Mutating an antibody Fv against the LexA repressor

The target is the bacterial LexA repressor, possibly a single domain of it: MGYYDSVYSEELPHRAISLYMYLKERTDKKGQCFPAMSTIAEELNLSRRTIQRAVADLEKAGFIKTEQRFRRKGGKSSLLYTILK

The starting Fv, numbered sequentially along each chain, is: VH: EVQLQESGPSLVKPSQTLSLTCSVTGDSIRLLFWSWIRKFPGNKLEYMGYITLFGGRHYHPSLKSRISITRDTSKNQYYLQLNSVTTEDTATYYCASEIADVWGAGTTVTVSS VL: DIVLTQSPATLSVTPGDSVSLSCRASQSVDDDLHWYQQKSHESPRLLIKYADELVSGIPSRFSGSGSGTDFTLSINSVETEDFGMYFCQQSAKSSYTFGGGTKLEIK

Structure prediction before any mutation:
């Protein structure tokens, strides 16, 4: 309860709160997860555009950090998400 | 497919507490927001508030002193409690999920002496 | 509260006409604006989410546009089943609000 109080008090849009809860549910002991964008889109029933905006909302407000991951061949993989608060 | 159904009294006296139940059936595992919305006579809609999967709550400021939204995960139900009702609380009450992607059938509540 | 003003209040049309319904926000809601239809004796249903994303199962004659403060729901070639109330709703701030609605009725 208390640990989600700040996400609700920041007046974040519905999309951002939805993404935060989705990521939080899937984090490991280090507070990290790396779901594919297509997986997030399907499971939240949101477009990729809306999810990208939600990521930006959460990063700007300091709730998450993202890092681009790469395959061994150099191509982009899914983002690594770290929950910060 | 997810289905929502409201239940509770259709008549409540002024100053009493209105209590409604939303029963959720079907595949609800991914629903994060559980909300109450009401429609007044004259077709005006009000988003009353929500409870999230993790118990976070938000209430419309005009209702904040009188409203409570709670859930019972073991019964797959969530609840509206509205204290100190007046005739101005007469409305059709809906439960809904997410931004309002899925709606219950609605239940009409009249507040009258 | 973010106030959503819908116009016109009533729109009388003949089946086959194309129409546009307006929703104006008192402050920017980005694209966090959704459109619902409610027919007599039915629950509302979501038509358009996030300004322009057509919901699965909704006929393609419905479309949405706009961002910021000015939004439009368009119905190309109105059908008899389209008559009823239309509402916009914002989700940009947790105190979500609905517009006052537009009644689409047969001429």
């Amino acid at each position: 309860m208390g640990y989600y109080d700040s996400v609700y008090s920041e007046e974040l849009p519905h999309r951002a709160i939805s993404l935060y809860m989705y990521l939080k549910e899937r984090t490991d002991k280090k507070g990290q997860c790396f779901p594919a964008m297509s997986t997030i889109a399907e499971e939240l029933n949101l477009s990729r555009r809306t999810i990208q905006r939600a990521v930006a909302d959460l990063e700007k407000a300091g709730f998450i950090k993202t890092e681009q991951r790469f395959r061994r061949k150099g191509g982009k993989s899914s983002l690594l998400y770290t929950i910060l608060k | 497919e997810v289905q929502l159904q409201e239940s509770g009294p259709s008549l409540v006296k002024p100053s009493q507490t209105l209590s409604l139940t939303c029963s959720v059936t079907g595949d609800s595992i991914r629903l994060l927001f559980w909300s109450w919305i009401r429609k007044f006579p004259g077709n005006k809609l009000e988003y009353m508030g929500y409870i999230t999967l993790f118990g976070g709550r938000h209430y419309h400021p005009s209702l904040k002193s009188r409203i409570s939204i709670t859930r019972d995960t073991s019964k797959n139900q969530y609840y509206l409690q509205l204290n100190s009702v007046t005739t101005e609380d007469t409305a059709t009450y809906y439960c809904a999920s997410e931004i309002a992607d899925v709606w219950g059938a609605g239940t009409t509540v009249t507040v009258s002496s | 509260d973010i106030v959503l003003t819908q116009s016109p209040a009533t729109l009388s049309v003949t089946p086959g006409d194309s129409v546009s319904l307006s929703c104006r926000a008192s402050q920017s809601v980005d694209d966090d604006l959704h459109w619902y239809q409610q027919k007599s004796h039915e629950s509302p249903r979501l038509l358009i989410k996030y300004a322009d994303e057509l919901v699965s199962g909704i006929p393609s004659r419905f479309s949405g546009s706009g961002s910021g403060t000015d939004f439009t729901l368009s119905i190309n070639s109105v059908e008899t089943e389209d008559f009823g109330m239309y509402f916009c709703q914002q989700s940009a701030k947790s105190s979500y609000t609905f517009g006052g609605g537009t009644k689409l009725e047969i001429k």

All structures and effects on binding described here are computer predictions, with no laboratory measurement behind them.

Candidate 1 mutates light-chain Tyr50 to Gln, Ala92 to His and Lys93 to Arg. In short, predicted binding is far worse, and the starting Fv remains the working design. Tyr50 normally rests against target Arg15, Leu46 and Thr50, while the other two residues only graze the target. The candidate has no reliable placement, so blaming the lost aromatic ring is plausible but unproven.

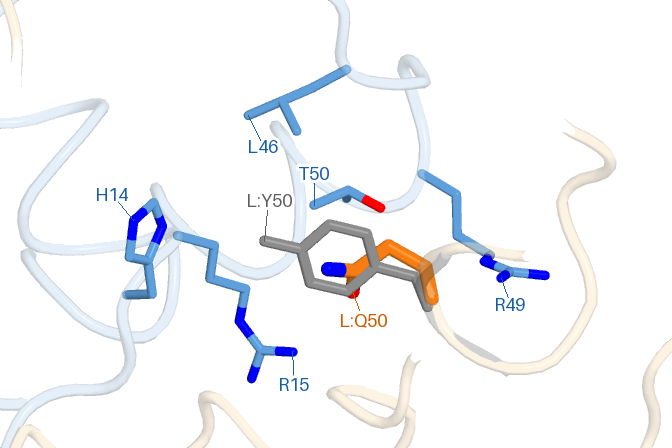
Light-chain Tyr50 to Gln is overlaid on the earlier pose near target Arg15, Leu46 and Thr50, with the old side chain gray, the new one orange and target residues blue. Dashes in these pictures mark polar contacts in a single prediction; the discussion ignores those that don't recur across predictions.

Candidate 2 mutates heavy-chain Leu53 to Lys, Phe54 to Glu and Gly55 to Val, plus light-chain Glu53 to Thr. The predicted direction for binding is upward, and this becomes the working design. The contacts do little to explain why. Glu54 gives up packing on target Tyr4, Met21 and Glu25 and sits near the like charge of Glu25, while Thr53 loses a salt bridge to target Arg49 and hydrogen bonds to Ser47 and Thr50. Lys53 only brushes target Glu25, and Val55 has no steady partner. Light-chain Tyr96 does gain a hydrogen bond to the backbone of target His14.

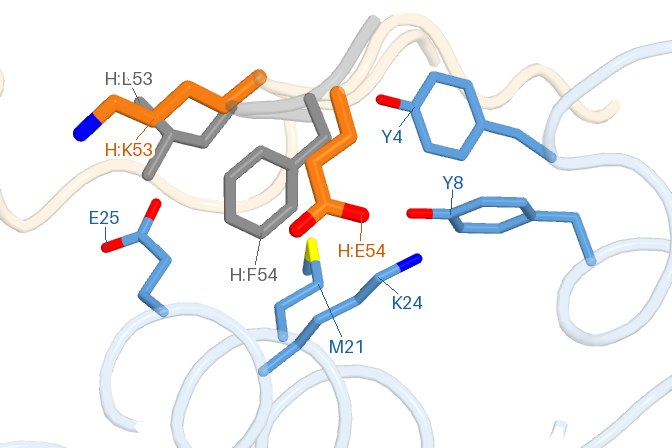
Heavy-chain Phe54 to Glu and Leu53 to Lys are shown with target Tyr4, Met21 and Glu25.

Candidate 3 mutates heavy-chain Thr52 to Ile and Glu54 to Leu, plus light-chain Thr53 to Glu. Against the working design it likely wins on predicted binding, and all three mutations are kept. Ile52 loses a hydrogen bond to target Tyr8 but still packs on Tyr8 and Met21, and Leu54 removes the like charge beside target Glu25. Restored Glu53 again engages target Ser47 and Arg49, while light-chain Asp52 and Tyr50 recover their own bonds to Arg49. Better charge matching on both chains may account for the gain.

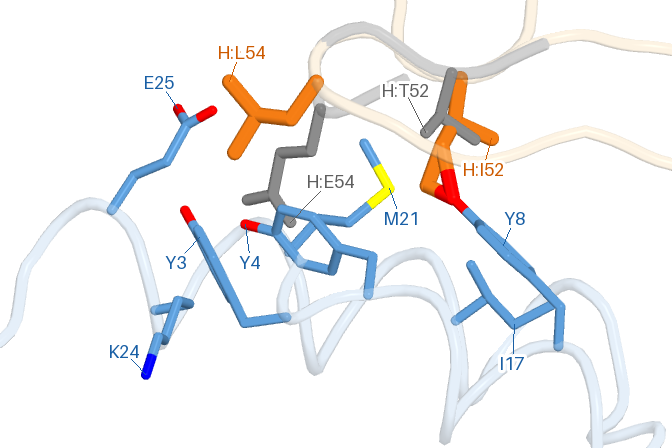
Heavy-chain Thr52 to Ile and Glu54 to Leu are shown with target Tyr8, Met21 and Glu25.

Candidate 4 mutates heavy-chain Phe33 to Tyr and Ile99 to Lys, plus light-chain Asp31 to Asn and Ala92 to Pro. The computed verdict is far worse, and it is dropped. Phe33 and Ile99 normally give target His14 nonpolar neighbors, and Asp31 pairs with target Arg15, Arg49 and Arg53. Adding polarity at the first site or removing charge at the second could hurt, but no dependable complex emerges to distinguish them.

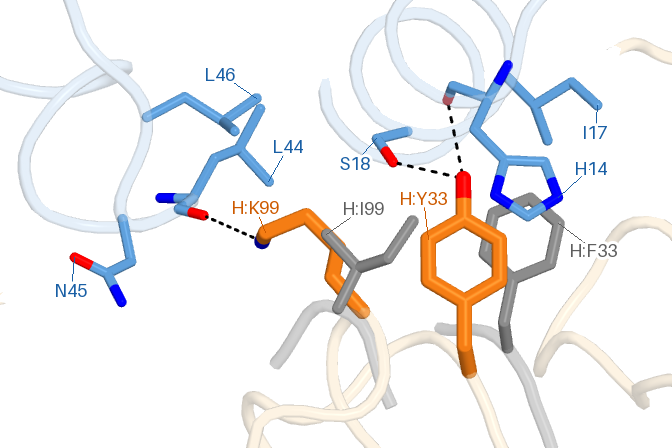
Heavy-chain Phe33 to Tyr and Ile99 to Lys are shown with target His14, Ile17 and Ser18.

Candidate 5 mutates heavy-chain Arg30 to Asp and Ile52 to Phe, plus light-chain Glu53 to Tyr and Lys93 to Tyr. Predicted binding heads sharply downward, so nothing is kept. Asp30 would put a negative charge where Arg30 lies against target Glu43, Phe52 might crowd target Tyr8 and Met21, and Tyr53 cannot form a salt bridge with target Arg49. These remain guesses because the docking is uncertain.

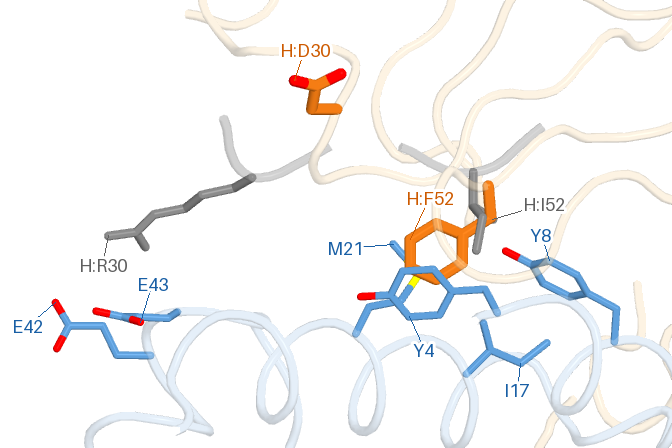
Heavy-chain Ile52 to Phe and Arg30 to Asp are overlaid on the earlier pose near target Tyr8, Met21 and Glu43.

Candidate 6 mutates heavy-chain Arg57 to Met and Ile99 to Glu, plus light-chain Ser91 to Phe. It is expected to lose heavily to the working design and is set aside. Arg57 has no steady target contact, but Ile99 and Ser91 both press on target His14, with Ser91 adding a hydrogen bond between backbones. The candidate finds no convincing fit, perhaps because this site tolerates new charge or bulk poorly.

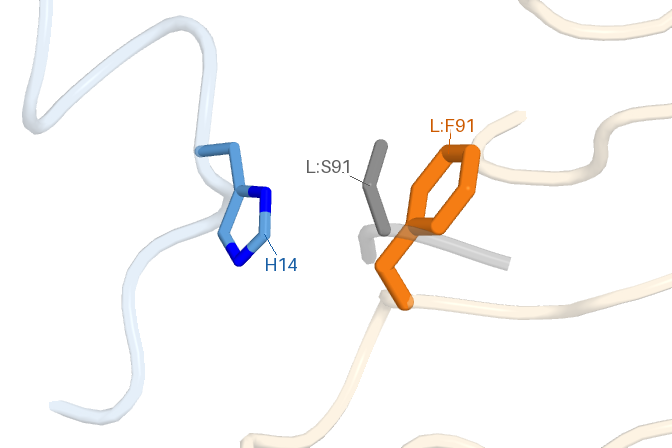
Light-chain Ser91 to Phe is shown with target His14.

Candidate 7 mutates heavy-chain Val55 to Ile, plus light-chain Asp32 to Gly and Ser91 to Thr. In a word, the prediction is worse, and the working design stands. Ile55 adds packing on target Tyr8 and Met21, and Thr91 preserves the contacts with target His14. Gly32, however, loses both packing and a salt bridge with target Arg15. Removing that side chain entirely may cost more than Ile55 adds.

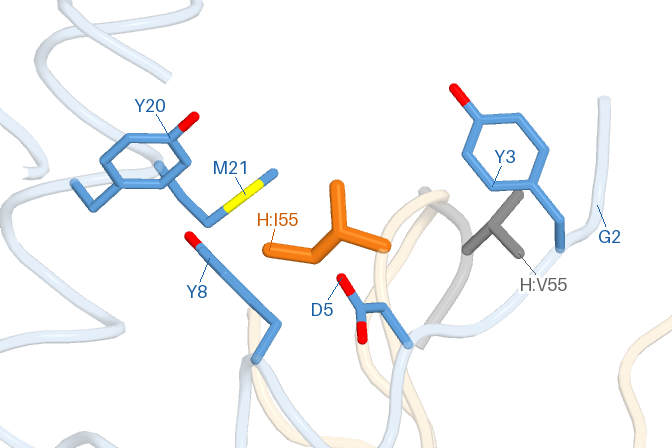
Heavy-chain Val55 to Ile is shown with target Asp5, Tyr8 and Met21.

Candidate 8 mutates heavy-chain Arg57 to Lys, plus light-chain Asp31 to Phe and Asp32 to Ile. Computed binding falls steeply, and the candidate is discarded. The two aspartates normally face target Arg15, with Asp31 also reaching Arg49 and Arg53. Hydrophobic replacements would leave this positive cluster short of polar partners, a possible reason why no trustworthy complex appears.

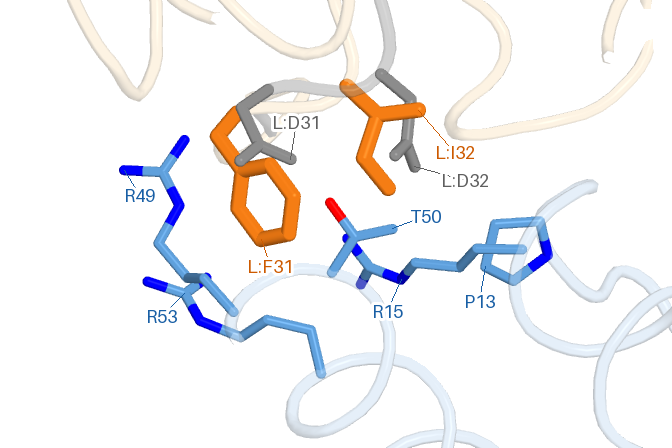
Light-chain Asp31 to Phe and Asp32 to Ile are shown with target Arg15, Arg49 and Arg53.

Candidate 9 mutates heavy-chain Phe33 to Glu, Ile52 to Pro and Lys53 to Arg. It likely loses by a wide margin on predicted binding and is not kept. Glu33 puts charge where a ring covers target His14 and Ile17, and Pro52 could distort the loop facing target Tyr8 and Met21. Arg53 retains a positive charge near target Glu25. With the placement unresolved, no single cause can be identified.

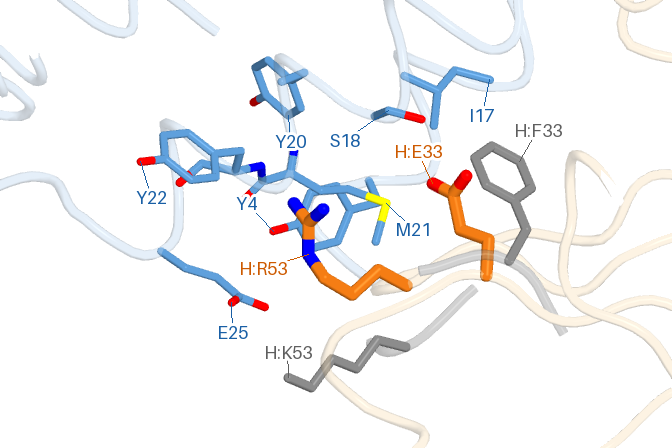
Heavy-chain Lys53 to Arg and Phe33 to Glu are overlaid on the earlier pose near target Ile17, Met21 and Glu25.

Candidate 10 mutates light-chain Lys49 to Tyr, Ala92 to Glu and Tyr96 to Phe. The modelled result is far worse, leaving the working design unchanged. Glu92 gains a salt bridge to target Arg15, but light-chain Asp31 loses its own. Phe96 still packs on target His14 but lacks the hydroxyl to bond with its backbone, and Tyr49 bonds only to the backbone of target Asn45, where Lys49 also reached the side chain. New salt bridges, including heavy-chain Lys53 with target Glu25, apparently fail to compensate.

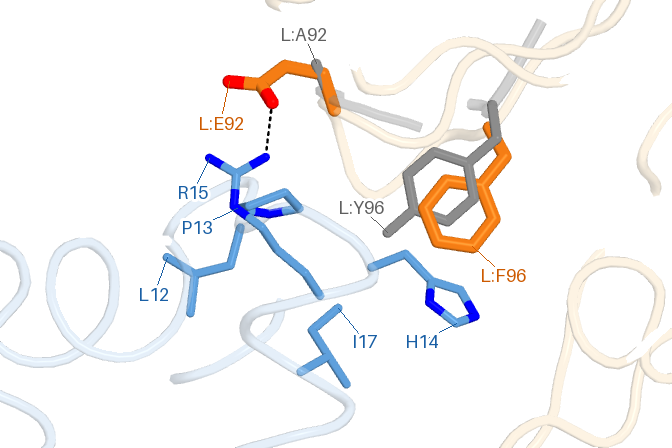
Light-chain Tyr96 to Phe and Ala92 to Glu are shown with target His14 and Arg15.

Candidate 11 mutates heavy-chain Arg30 to Leu and Val55 to Thr, plus light-chain Ala92 to Ser. Predicted binding shows no clear movement, so the working design stays. Leu30 packs on target Glu43 as Arg30 does, suggesting that a positive charge is optional there. Thr55 and Ser92, like the residues they replace, only skim the target.

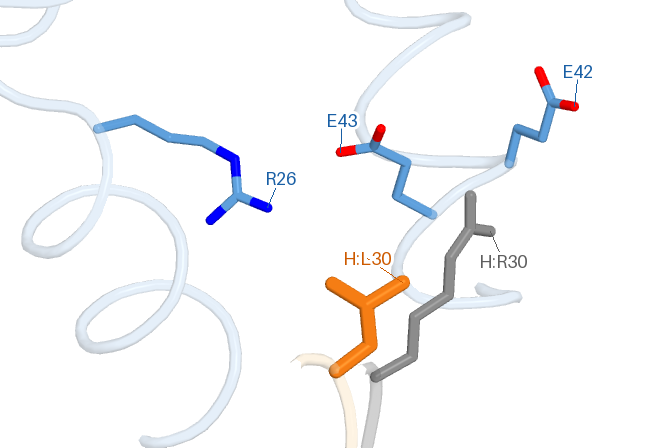
Heavy-chain Arg30 to Leu is shown with target Arg26, Glu42 and Glu43.

Candidate 12 mutates heavy-chain Phe33 to Tyr, Ile52 to Thr and Ile99 to Gly, plus light-chain Asp52 to Met. It is predicted to fall far behind the working design and is dropped. Gly99 removes a side chain from beside target His14, Tyr33 adds a hydroxyl nearby, and Met52 cannot pair with target Arg49. Thr52 docks well in earlier designs, so the other three are likelier reasons for the lack of a credible fit.

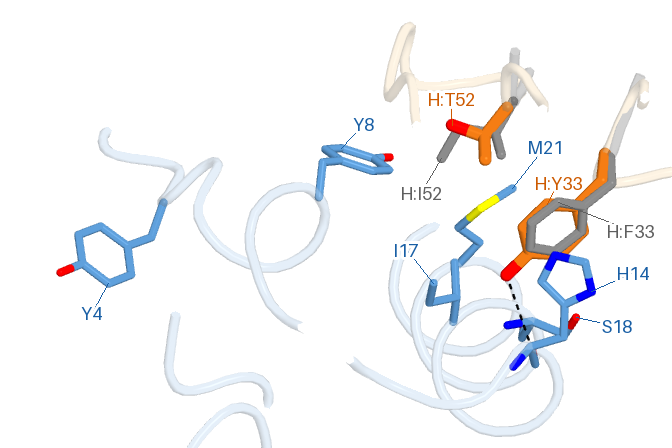
Heavy-chain Phe33 to Tyr and Ile52 to Thr are shown with target Tyr8, His14, Ile17 and Met21.

Candidate 13 mutates heavy-chain Ile99 to Val, plus light-chain Asp30 to Glu and Glu53 to Ile. The forecast for binding is far worse, and none is retained. Val99 still packs on target His14. Glu30 keeps the salt bridge to target Arg15 but approaches the like charge of target Asp57, while Ile53 gives up the bonds to target Ser47 and Arg49. Candidate 2 improves without those bonds, so their loss alone may not explain the drop.

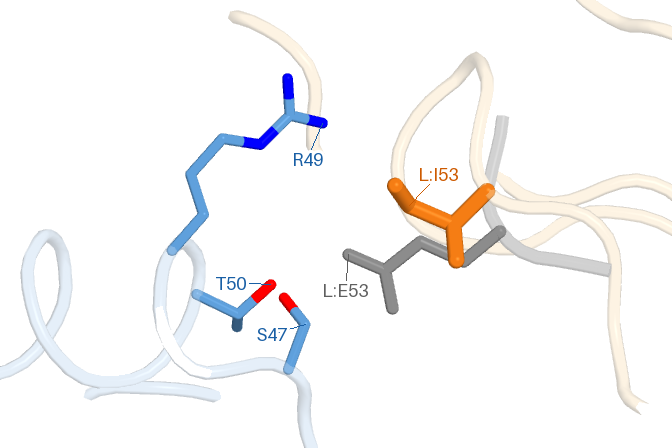
Light-chain Glu53 to Ile is shown with target Ser47, Arg49 and Thr50.

Candidate 14 mutates heavy-chain Val55 to Ala and Arg57 to Glu, plus light-chain Tyr50 to Phe. Modelled binding moves far downward, and the working design holds. Ala55 packs on target Met21, and Glu57 just reaches target Gly2. Phe50 stays against target Leu46 and Thr50 but loses the packing on Arg15 and a backbone hydrogen bond to Arg49. Together with candidate 1, this hints that both ring and hydroxyl matter, though neither candidate tests the position alone.

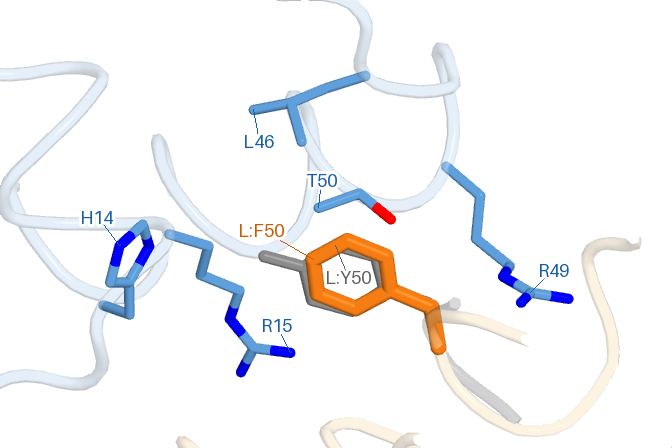
Light-chain Tyr50 to Phe is shown with target Arg15, Leu46, Arg49 and Thr50.

Candidate 15 mutates heavy-chain Val55 to Gly and Gly56 to Glu, plus light-chain Asp32 to Asn. It likely wins on predicted binding and becomes the working design. Where Gly56 only grazes target Tyr8, Glu56 lies against Asp5, Ser6 and Tyr8. Gly55 has no steady contact but may let the loop adjust, and heavy-chain Lys53 now forms a salt bridge with target Glu25. These gains seem to outweigh the salt bridges to target Arg15 lost at light-chain positions 30 and 32, where Asn32 keeps only a light touch.

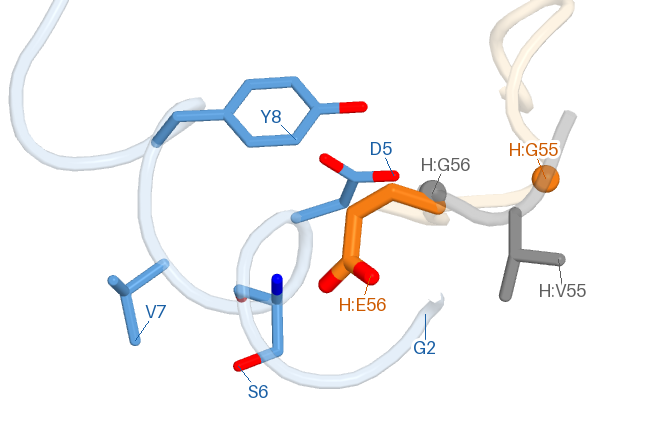
Heavy-chain Gly56 to Glu and Val55 to Gly are shown with target Asp5, Ser6 and Tyr8.

Candidate 16 mutates heavy-chain Ile99 to Leu, plus light-chain Glu53 to Lys and Tyr96 to Arg. Summed up, predicted binding is worse, and the mutations are not kept. Leu99 and Arg96 both still pack on target His14, although light-chain Ser91 stops doing so. Lys53 loses the hydrogen bonds to target Ser47 and Thr50 and the salt bridge to Arg49. Reversing the charge beside that arginine is a plausible contributor.

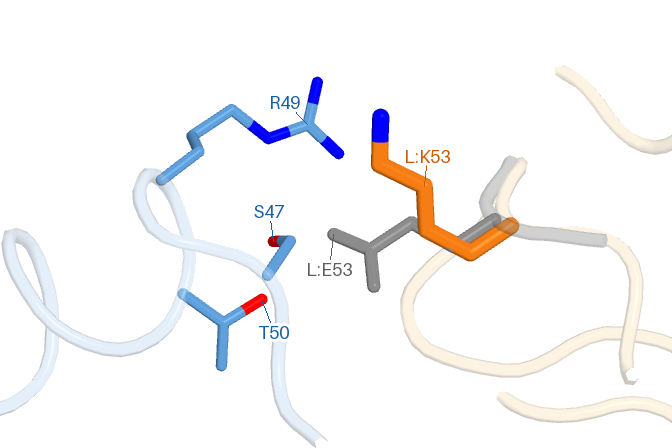
Light-chain Glu53 to Lys is shown with target Ser47, Arg49 and Thr50.

The best design overall is candidate 15, with a confidently modelled interface and far better predicted binding than the start. It carries heavy-chain Thr52 to Ile, Leu53 to Lys, Phe54 to Leu and Gly56 to Glu, plus light-chain Asp32 to Asn: VH: EVQLQESGPSLVKPSQTLSLTCSVTGDSIRLLFWSWIRKFPGNKLEYMGYIIKLGERHYHPSLKSRISITRDTSKNQYYLQLNSVTTEDTATYYCASEIADVWGAGTTVTVSS VL: DIVLTQSPATLSVTPGDSVSLSCRASQSVDDNLHWYQQKSHESPRLLIKYADELVSGIPSRFSGSGSGTDFTLSINSVETEDFGMYFCQQSAKSSYTFGGGTKLEIK

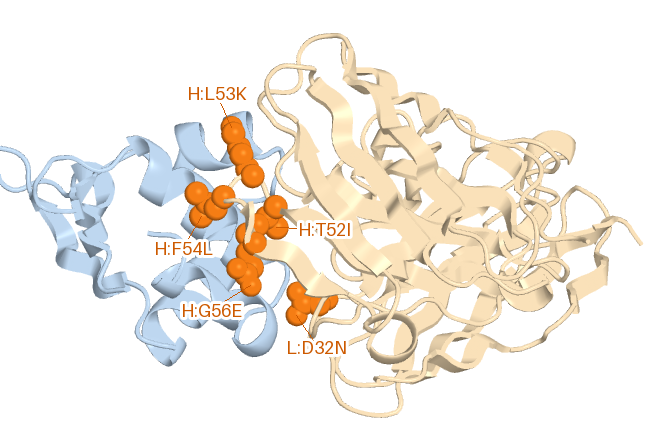
The final complex shows the target in pale blue, the Fv in pale orange and the side chains that differ from the start as orange spheres.

Because every candidate combines mutations, the lessons for single positions are inferences. The predictions favor nonpolar cover for target Ile17 and Met21, supplied by heavy-chain Leu32, Phe33, Ile52 and Leu54. Around target His14 they favor heavy-chain Phe33 and Ile99, light-chain Tyr96 and a small light-chain residue 91 whose backbone can hydrogen bond. At the edges, they favor heavy-chain Lys53 opposite target Glu25, Glu56 against target Asp5, Ser6 and Tyr8, and Arg or Leu at position 30 against target Glu43.

For the positive patch of target Arg15, Arg49 and Arg53, the predictions favor acidic light-chain Asp31, Asp52 and Glu53 alongside Tyr50, with Lys49 bonding to nearby target Asn45. Light-chain position 32 can be neutral, as Asn shows. They weigh against hydrophobic or positive replacements for the acids facing that patch, new charge or bulk around target His14, and stripping the hydroxyl from light-chain Tyr50 or Tyr96.